The target is a DUF302 domain-containing protein from Bacillaceae.

Target sequence: MYHYVVTSEKSAAELKDALYEVVPTIQFGILGELDLMAIMQKKGVDYNQASYAFEVCNPKRAKALIDQNPLAHMFLPCKVMIYEVDGTTHIGMPRPSTQAKMLEDDMLIELAKEVEDILIGAIDQIK

Starting binder: GEEGEISEKEYLAYMLAMNALMAALRKVDKDDDDGISKEEFIPIIEAYLKFLELMAEEAKKQQ

Computed backbone of the complex, before any changes:
């Protein structure tokens, strides 16, 4: 599995609000949000389904990953996506553990799995 | 298994490029004069949308 992704009966807007509420409770912050529908429309690409991308970070855990392996810069910060496809809202992320496996660093994989499990817990809480 | 629409090699390429894709998308979001033509934008957004399709396919398998 490359990703963790689930569906929700909530709208993308409702999940976005819930994400902003849950992320601080797990010592993460949201560093940025992209509204992909607005961005596509700005460039003249016709796209009318909600799509958001978020960058999320726990600074202490990010430091631990980078200290273990500087190539972790290539995968950080962690990304969470909320998007609608054919009337179904999805929330998911690339798995940090899968990204770490590509670097073949066993300790990095362990650290990344801890981050992954925390984020899965938050996603499962709000979906 | 069924051969997916993306190989492990292709997925690695998307993951390595993801920070650059998001940086380009953020520039379009923030700047009205971002220096990115529609022609240059199309492959960026197509790469991003392909990634979302792969996630949606995994959601079906996880259910």
């Amino acid at each position: 599995m490359y990703h963790y992704v689930v569906t929700s009966e909530k709208s993308a807007a409702e999940l976005k609000d819930a994400l902003y509420e849950v992320v601080p409770t797990i010592q993460f912050g949201i560093l940025g949000e992209l509204d992909l529908m607005a961005i596509m429309q700005k460039k003249g690409v016709d796209y009318n389904q909600a799509s958001y991308a978020f960058e999320v970070c726990n600074p202490k855990r990010a430091k631990a990953l980078i200290d273990q392996n500087p190539l972790a810069h290539m995968f950080l910060p962690c990304k969470v996506m909320i998007y609608e496809v054919d009337g179904t809202t999805h929330i998911g992320m690339p798995r940090p553990s899968t990204q770490a496996k590509m670097l073949e660093d066993d300790m990095l994989i362990e650290l990344a799995k801890e981050v992954e499990d925390i984020l899965i817990g938050a996603i499962d809480q709000i979906k | 298994g069924e051969e997916g629409e993306i190989s492990e090699k292709e997925y690695l390429a998307y993951m390595l490029a993801m920070n650059a894709l998001m940086a380009a998308l953020r520039k379009v979001d923030k700047d009205d004069d971002d220096g990115i033509s529609k022609e240059e934008f199309i492959p960026i957004i197509e790469a991003y949308l392909k990634f979302l399709e792969l996630m949606a396919e995994e959601a079906k398998k996880q259910q």

All structures and binding outcomes described here are computed predictions, not measurements.

Round 1 makes two swaps in the binder, L16→F and A56→T. L16, in the first helix, rests on target M74, while A56, in the second, hydrogen-bonds through its backbone to target Y83. Adding these swaps should make binding tighter. F16 stays on M74, and T56 adds a side-chain hydrogen bond to Y83 and contact with target H90. Threonine's hydroxyl and extra bulk may explain the gain, though F16 could contribute. Both swaps enter the running best.

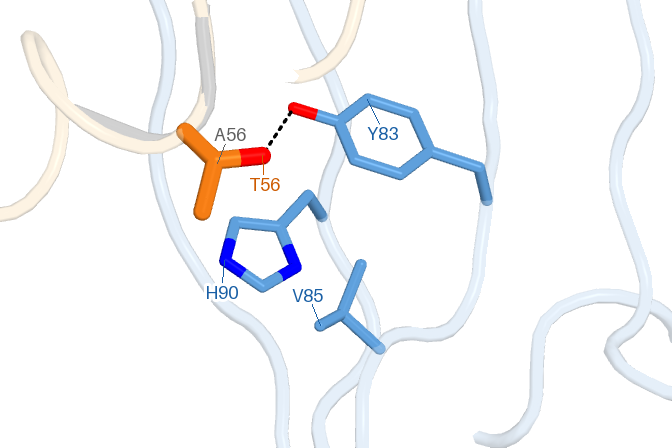
A56→T beside target Y83, V85 and H90, with the old side chain gray, the new one orange and target residues blue. In every panel, a dashed line is a polar contact in that particular model; the description keeps to bonds found in a majority of the models.

Round 2 tries R26→I, F41→L and Q63→N. R26 lies against target L34 and forms a salt bridge with E55, F41 nestles among target I39, M40, K43 and V45, and Q63 grazes target T7. If these swaps are made, binding is likely to be far poorer. No reliable bound structure emerges. Losing the salt bridge or the broad aromatic ring could be responsible, and the swaps are dropped.

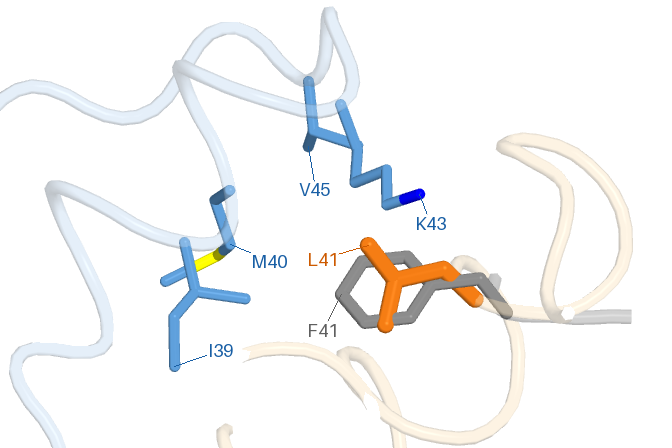
F41→L among target I39, M40, K43 and V45.

Round 3 combines Y11→E, K38→E and T56→A. Y11 touches target Y2, H3, T98 and M102 and hydrogen-bonds to Y2's backbone. K38 bonds to the backbone of target G44, and T56 meets target Y83 and H90. Applied to this binder, the set is predicted to be highly detrimental. E11 gains a hydrogen bond to H3 but no longer reaches T98 or M102. E38 cannot donate lysine's hydrogen bond, and A56 lacks threonine's hydroxyl. These losses probably add up, and nothing is kept.

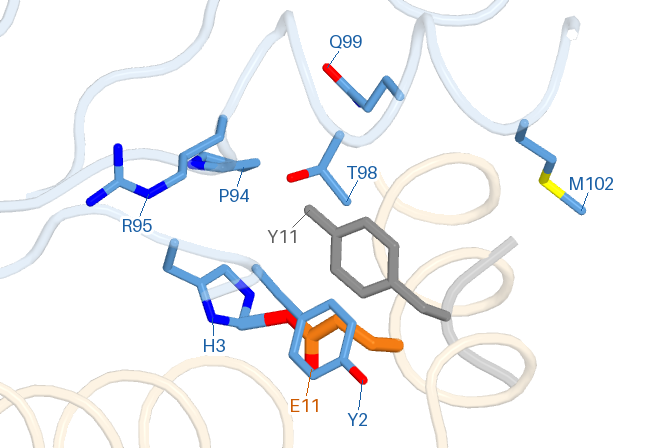
Y11→E near target Y2, H3, T98 and M102.

Round 4 introduces M15→L, F41→Y and I45→G. M15 touches target F75, Q99 and M102, while F41 and I45 share target M40, with F41 also covering its neighbors. Swap in these residues and the prediction is a much weaker binder, with no dependable placement on the target. Glycine removes a hydrophobic contact and may loosen the second helix, and tyrosine brings a hydroxyl into a largely nonpolar patch. The running best stands.

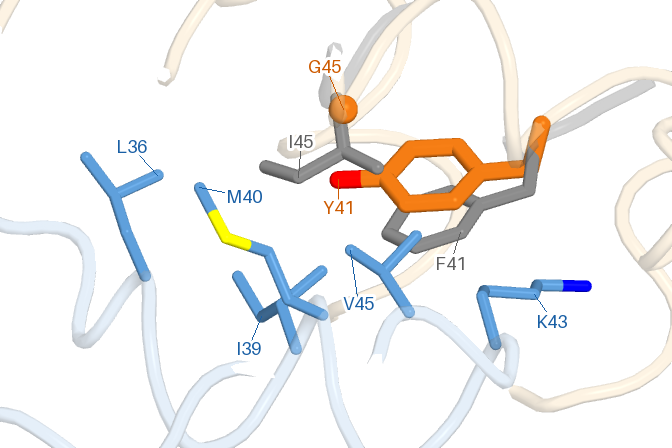
F41→Y and I45→G near target I39, M40, K43 and V45.

Round 5 tests I36→S, L52→K and A59→G. The backbone of I36, in the loop between the helices, hydrogen-bonds to target K43. L52 lies on target M81 and Y83, and A59 on target V5. When binding is assessed, this variant is expected to bind far less strongly than the running best and is set aside. The complex is too uncertain to read, but burying lysine's charge against a hydrophobic strand surface is a plausible cause.

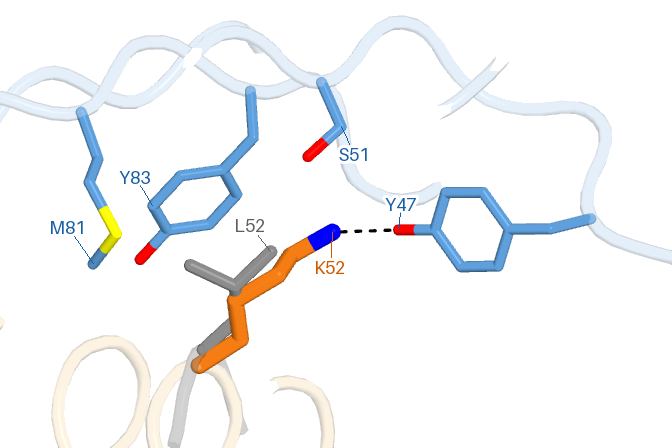
L52→K near target Y47, M81 and Y83.

Round 6 makes V28→E, A59→I and Q63→L. V28 touches target I39 and K43 and bonds through its backbone to K42. A59 sits on target V5, and Q63 brushes target T7. Adding these swaps should make binding much weaker, so they are discarded. No convincing complex forms. Glutamate may suit the nonpolar I39 poorly, or branched isoleucine may fit awkwardly against V5.

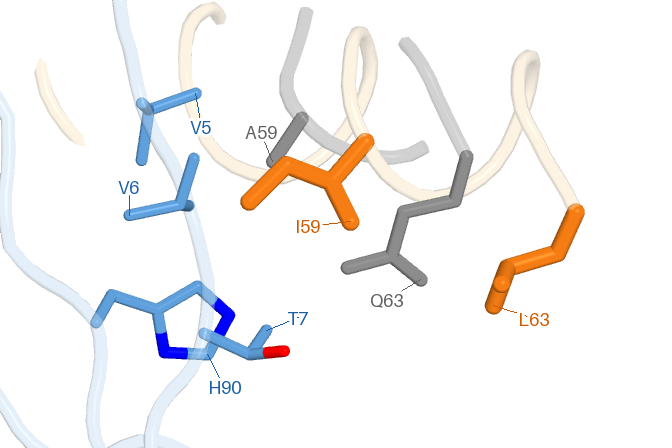
A59→I and Q63→L beside target V5, V6 and T7.

Round 7 brings Y11→V, F51→Y and A59→E. Y11 spans target Y2, H3, T98 and M102, F51 lies on target H3, M81 and P94, and A59 meets target V5. If these swaps are made, binding is likely to be better. Y51 preserves the ring's contacts and adds a hydrogen bond to H3, a reasonable source of the gain. E59 still touches V5. V11 retains only Y2, but binder M15 now reaches T98 and binder F16 reaches M102, perhaps compensating. All three swaps are carried forward.

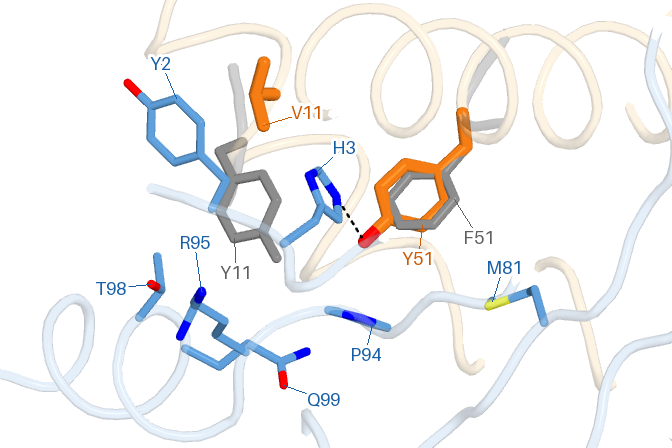
Y11→V and F51→Y around target Y2, H3, M81 and P94.

Round 8 tries L49→T, L54→A and T56→D. L49 rests on target M40 and Y47, L54 has no persistent partner on the target, and T56 engages target Y83 and H90. Applied to the running best, these swaps are predicted to harm binding severely and are not retained. The binder's position becomes unclear. Threonine offers less hydrophobic surface than leucine, and aspartate is a poor helix former, so both packing and fold may suffer.

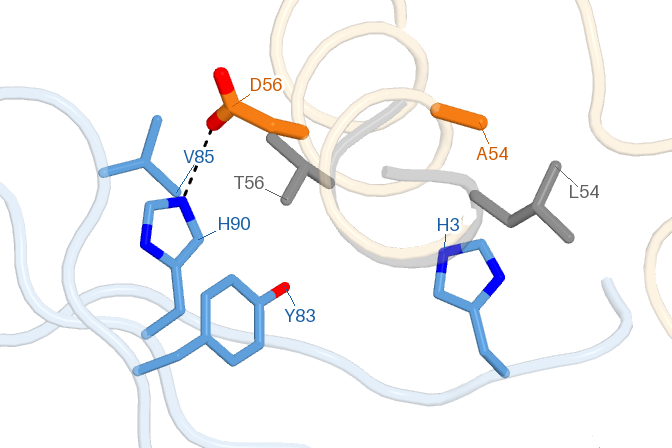
T56→D and L54→A with target H3, Y83, V85 and H90.

Round 9 combines D29→A, K30→E and L54→I. D29 touches target L34 and I39 and makes a backbone hydrogen bond to K42, whereas K30 and L54 make no lasting target contact. Swap these in and the design is expected to end up a stronger binder. A29 keeps only I39, E30 grazes target K42, and I54 grazes target H3. The contacts alone do not explain the gain. Removing a charge beside I39 and placing an acid near K42 may both help. This becomes the running best.

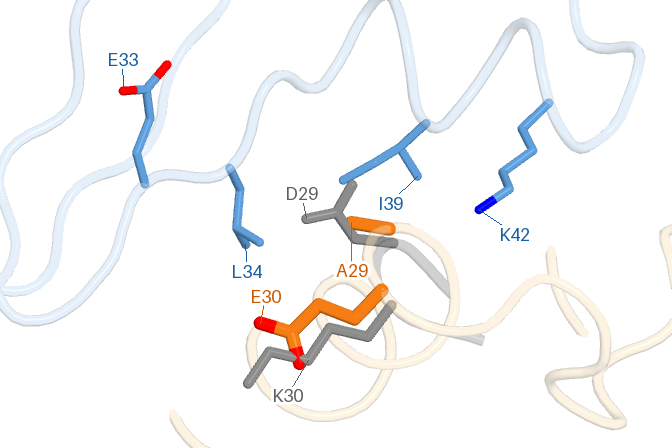
D29→A and K30→E near target L34, I39 and K42.

Round 10 tests I42→L, E46→S and E57→N in the second helix. I42 skims target V45, and neither glutamate consistently meets the target. On assessment, the variant is predicted to bind about as strongly as the running best, which stays in place. L42 still skims V45, and S46 and N57 find no steady partners, suggesting that these positions matter little to the interface.

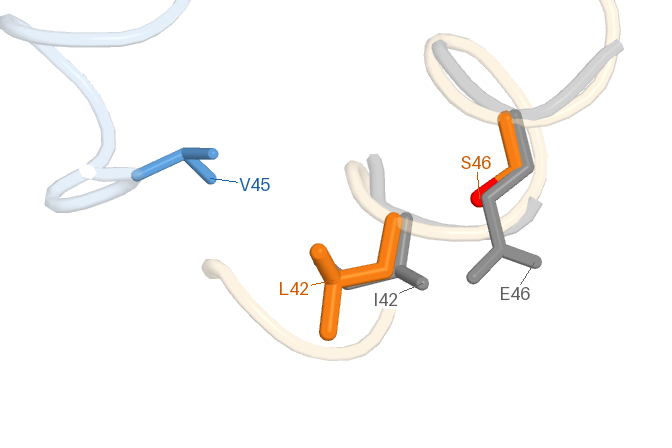
I42→L and E46→S with target V45.

Round 11 introduces Y14→L and I45→V. Y14 has no regular target contact, and I45 rests on target M40. Adding these swaps should leave binding about the same. L14 remains uninvolved, while V45 in the binder still reaches M40, so a slightly smaller hydrophobic side chain seems sufficient. The running best is unchanged.

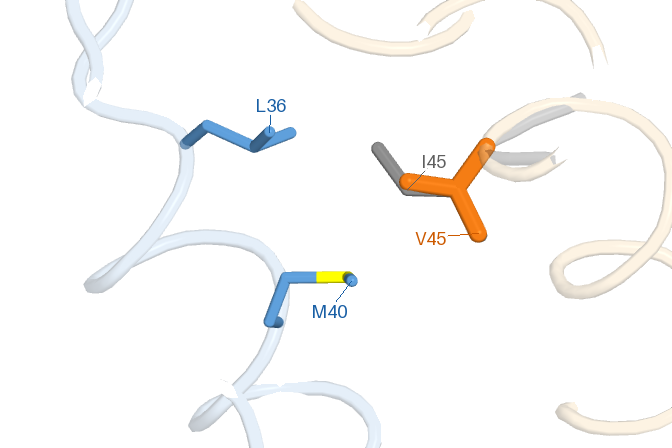
I45→V beside target L36 and M40.

Round 12 pairs K38→E with E58→D. K38 hydrogen-bonds to the backbone of target G44. E58 lies along target M1, Y2 and H3, bonding to the backbone of Y2 and H3 and to H3's side chain. If this pair is introduced, binding is likely to be poorer. E38 loses the G44 bond, and D58 keeps the histidine side-chain bond but loses the backbone ones. Aspartate is probably too short to do glutamate's job here. Neither swap is kept.

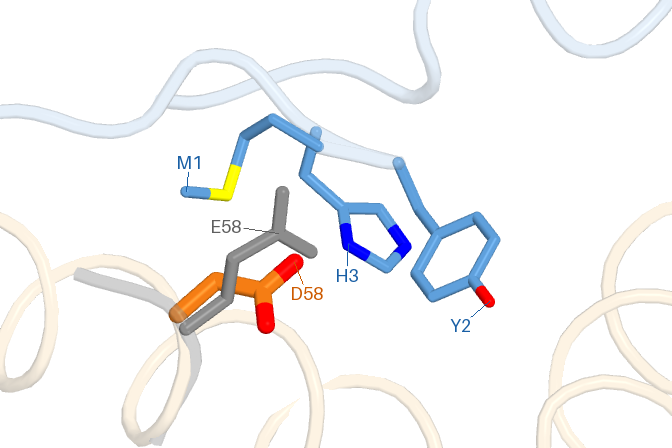
E58→D beside target M1, Y2 and H3.

Round 13 makes D34→E, Y48→R and E58→F. D34 forms a salt bridge with target K43, Y48 covers target L36, A53 and M81, and E58 holds the target's N-terminus. Applied together, the swaps are predicted to be very damaging to binding and are rejected. No trustworthy bound arrangement is found. Arginine would put charge on a hydrophobic patch, and phenylalanine cannot replace E58's hydrogen bonds, so either could be at fault.

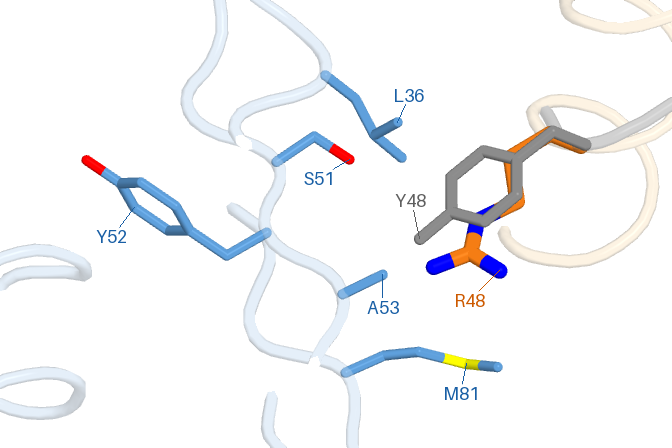
Y48→R near target L36, A53 and M81.

Round 14 tries V11→E with E58→D. V11 touches target Y2, and E58 hydrogen-bonds to target Y2 and H3. Swap in this pair and the modelled result is a weaker binder, again not adopted. E11 still touches Y2, while D58 bonds to H3 but loses Y2. As in round 12, binder Y51 leaves target M81 and binder M55 leaves target Y83. The repetition points toward E58→D, although it is never tested alone.

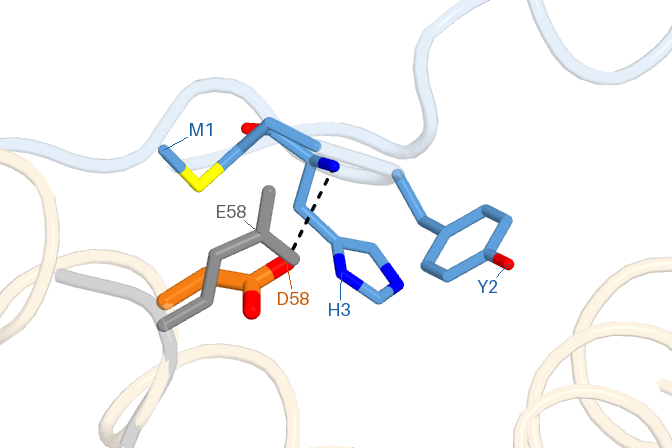
E58→D against target M1, Y2 and H3.

Round 15 combines E8→D, D34→R and Y48→F. E8 touches target Y2, D34 pairs with target K43, and Y48 lies over target L36, A53 and M81. Assessed against the running best, the variant is expected to bind less strongly and goes no further. D8 gains a hydrogen bond to Y2, and F48 preserves the ring's contacts. However, R34 loses its partner, and binder D32 loses its salt bridge to target K42. A positive charge beside these lysines is the likeliest problem.

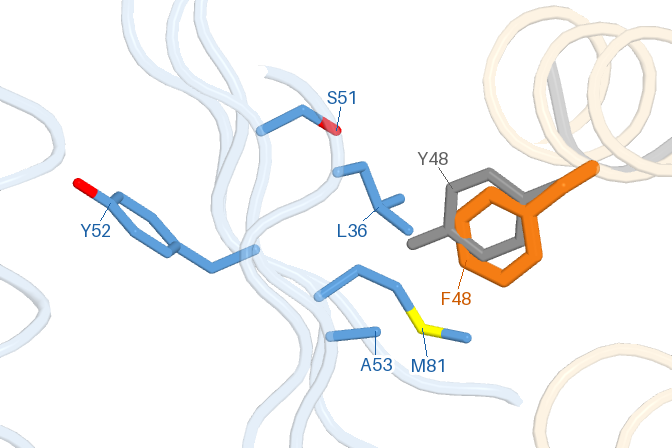
Y48→F beside target L36, A53 and M81.

Round 16 tests E8→M, A29→V and F41→P. E8 meets target Y2, A29 meets target I39, and F41 fills the space by target I39, M40, K43 and V45. Adding these swaps should weaken binding greatly, and they are left behind. The binder has no credible docked position. Proline is the main suspect, since it removes the ring and can distort the helix.

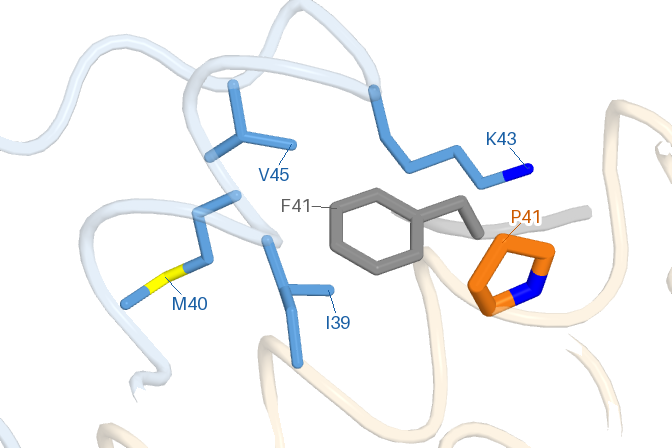
F41→P among target I39, M40, K43 and V45.

Round 17 introduces N19→Y, I36→M and L49→A. N19 hydrogen-bonds to target K79 and the backbone of M74 and L76. I36's backbone bonds to target K43, and L49 touches target M40 and Y47. If these swaps are made, binding is likely to be poorer. M36 keeps its bond, but A49 loses its contacts. Y19 lies against target M74, F75 and K79, exchanging asparagine's network for a bond to F75's backbone. The added bulk apparently fails to offset these losses, and the running best remains.

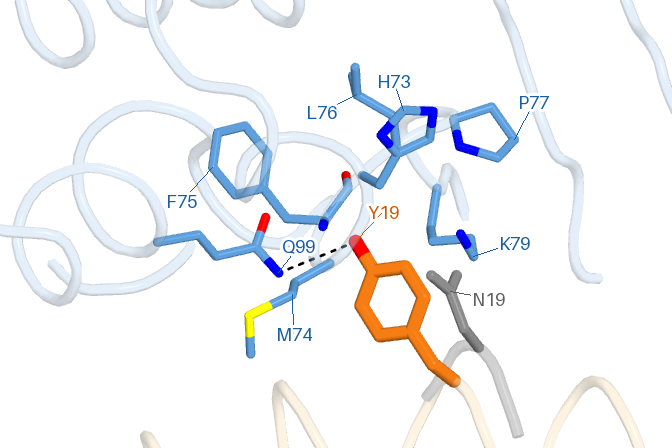
N19→Y near target M74, F75, L76 and K79.

Round 18 makes D34→S, T56→A and E59→A. D34 pairs with target K43, T56 hydrogen-bonds to target Y83, and E59 touches target V5. Applied to this binder, the swaps are predicted to be detrimental and are not taken up. A59 still meets V5, but S34 loses the salt bridge and A56 bonds to Y83 only through its backbone. Those polar losses probably contribute, in keeping with rounds 3 and 15.

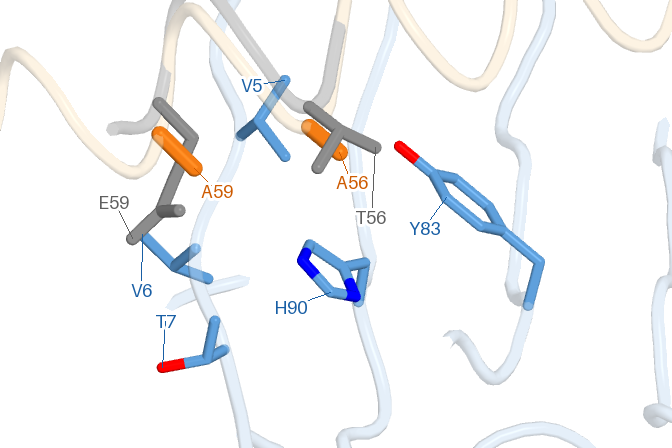
E59→A and T56→A near target V5, Y83 and H90.

The best design overall comes from round 9 and carries Y11→V, L16→F, D29→A, K30→E, F51→Y, L54→I, A56→T and A59→E. It is predicted to bind far better than the starting binder, with a confidently modelled interface.

Final binder: GEEGEISEKEVLAYMFAMNALMAALRKVAEDDDDGISKEEFIPIIEAYLKYLEIMTEEEKKQQ

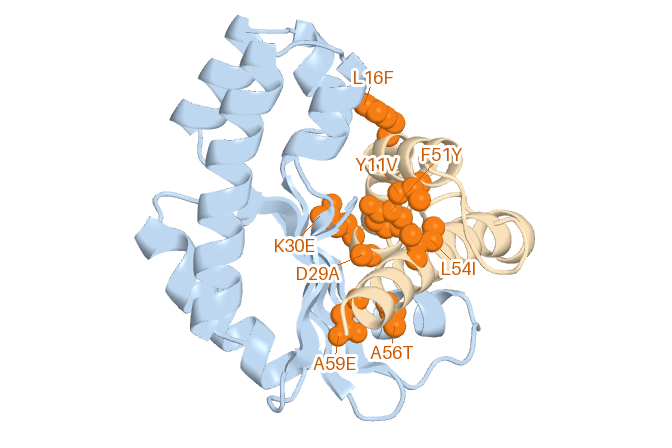
The final complex, with the target pale blue, the binder pale orange and side chains that differ from the start as orange spheres.

The predictions favor a hydrophobic center with polar anchors around it, though swaps made in groups leave each position's role an inference. In the center, the binder seems to need phenylalanine at 41 against target I39, M40 and V45, an aromatic ring at 48 over target L36 and M81, and leucines at 49 and 52 against target M40, Y47, M81 and Y83. Isoleucine or valine serves at 45. Binder M15, M22 and M55 extend the nonpolar contact.

Among the anchors, the predictions favor tyrosine at binder position 51 for target H3, threonine at 56 for target Y83, and glutamate's full reach at 58 for the target's N-terminal backbone. They also favor keeping binder N19 for the backbone of target M74 and L76, R26 for target E55, K38 for target G44, and the acidic D32 and D34 for target K42 and K43. Binder positions 14, 42, 46 and 57 appear tolerant. The changes to avoid are charges in the hydrophobic center, glycine or proline in the contacting helices, positive charge facing the target's lysines, and side chains too short to reach their partners.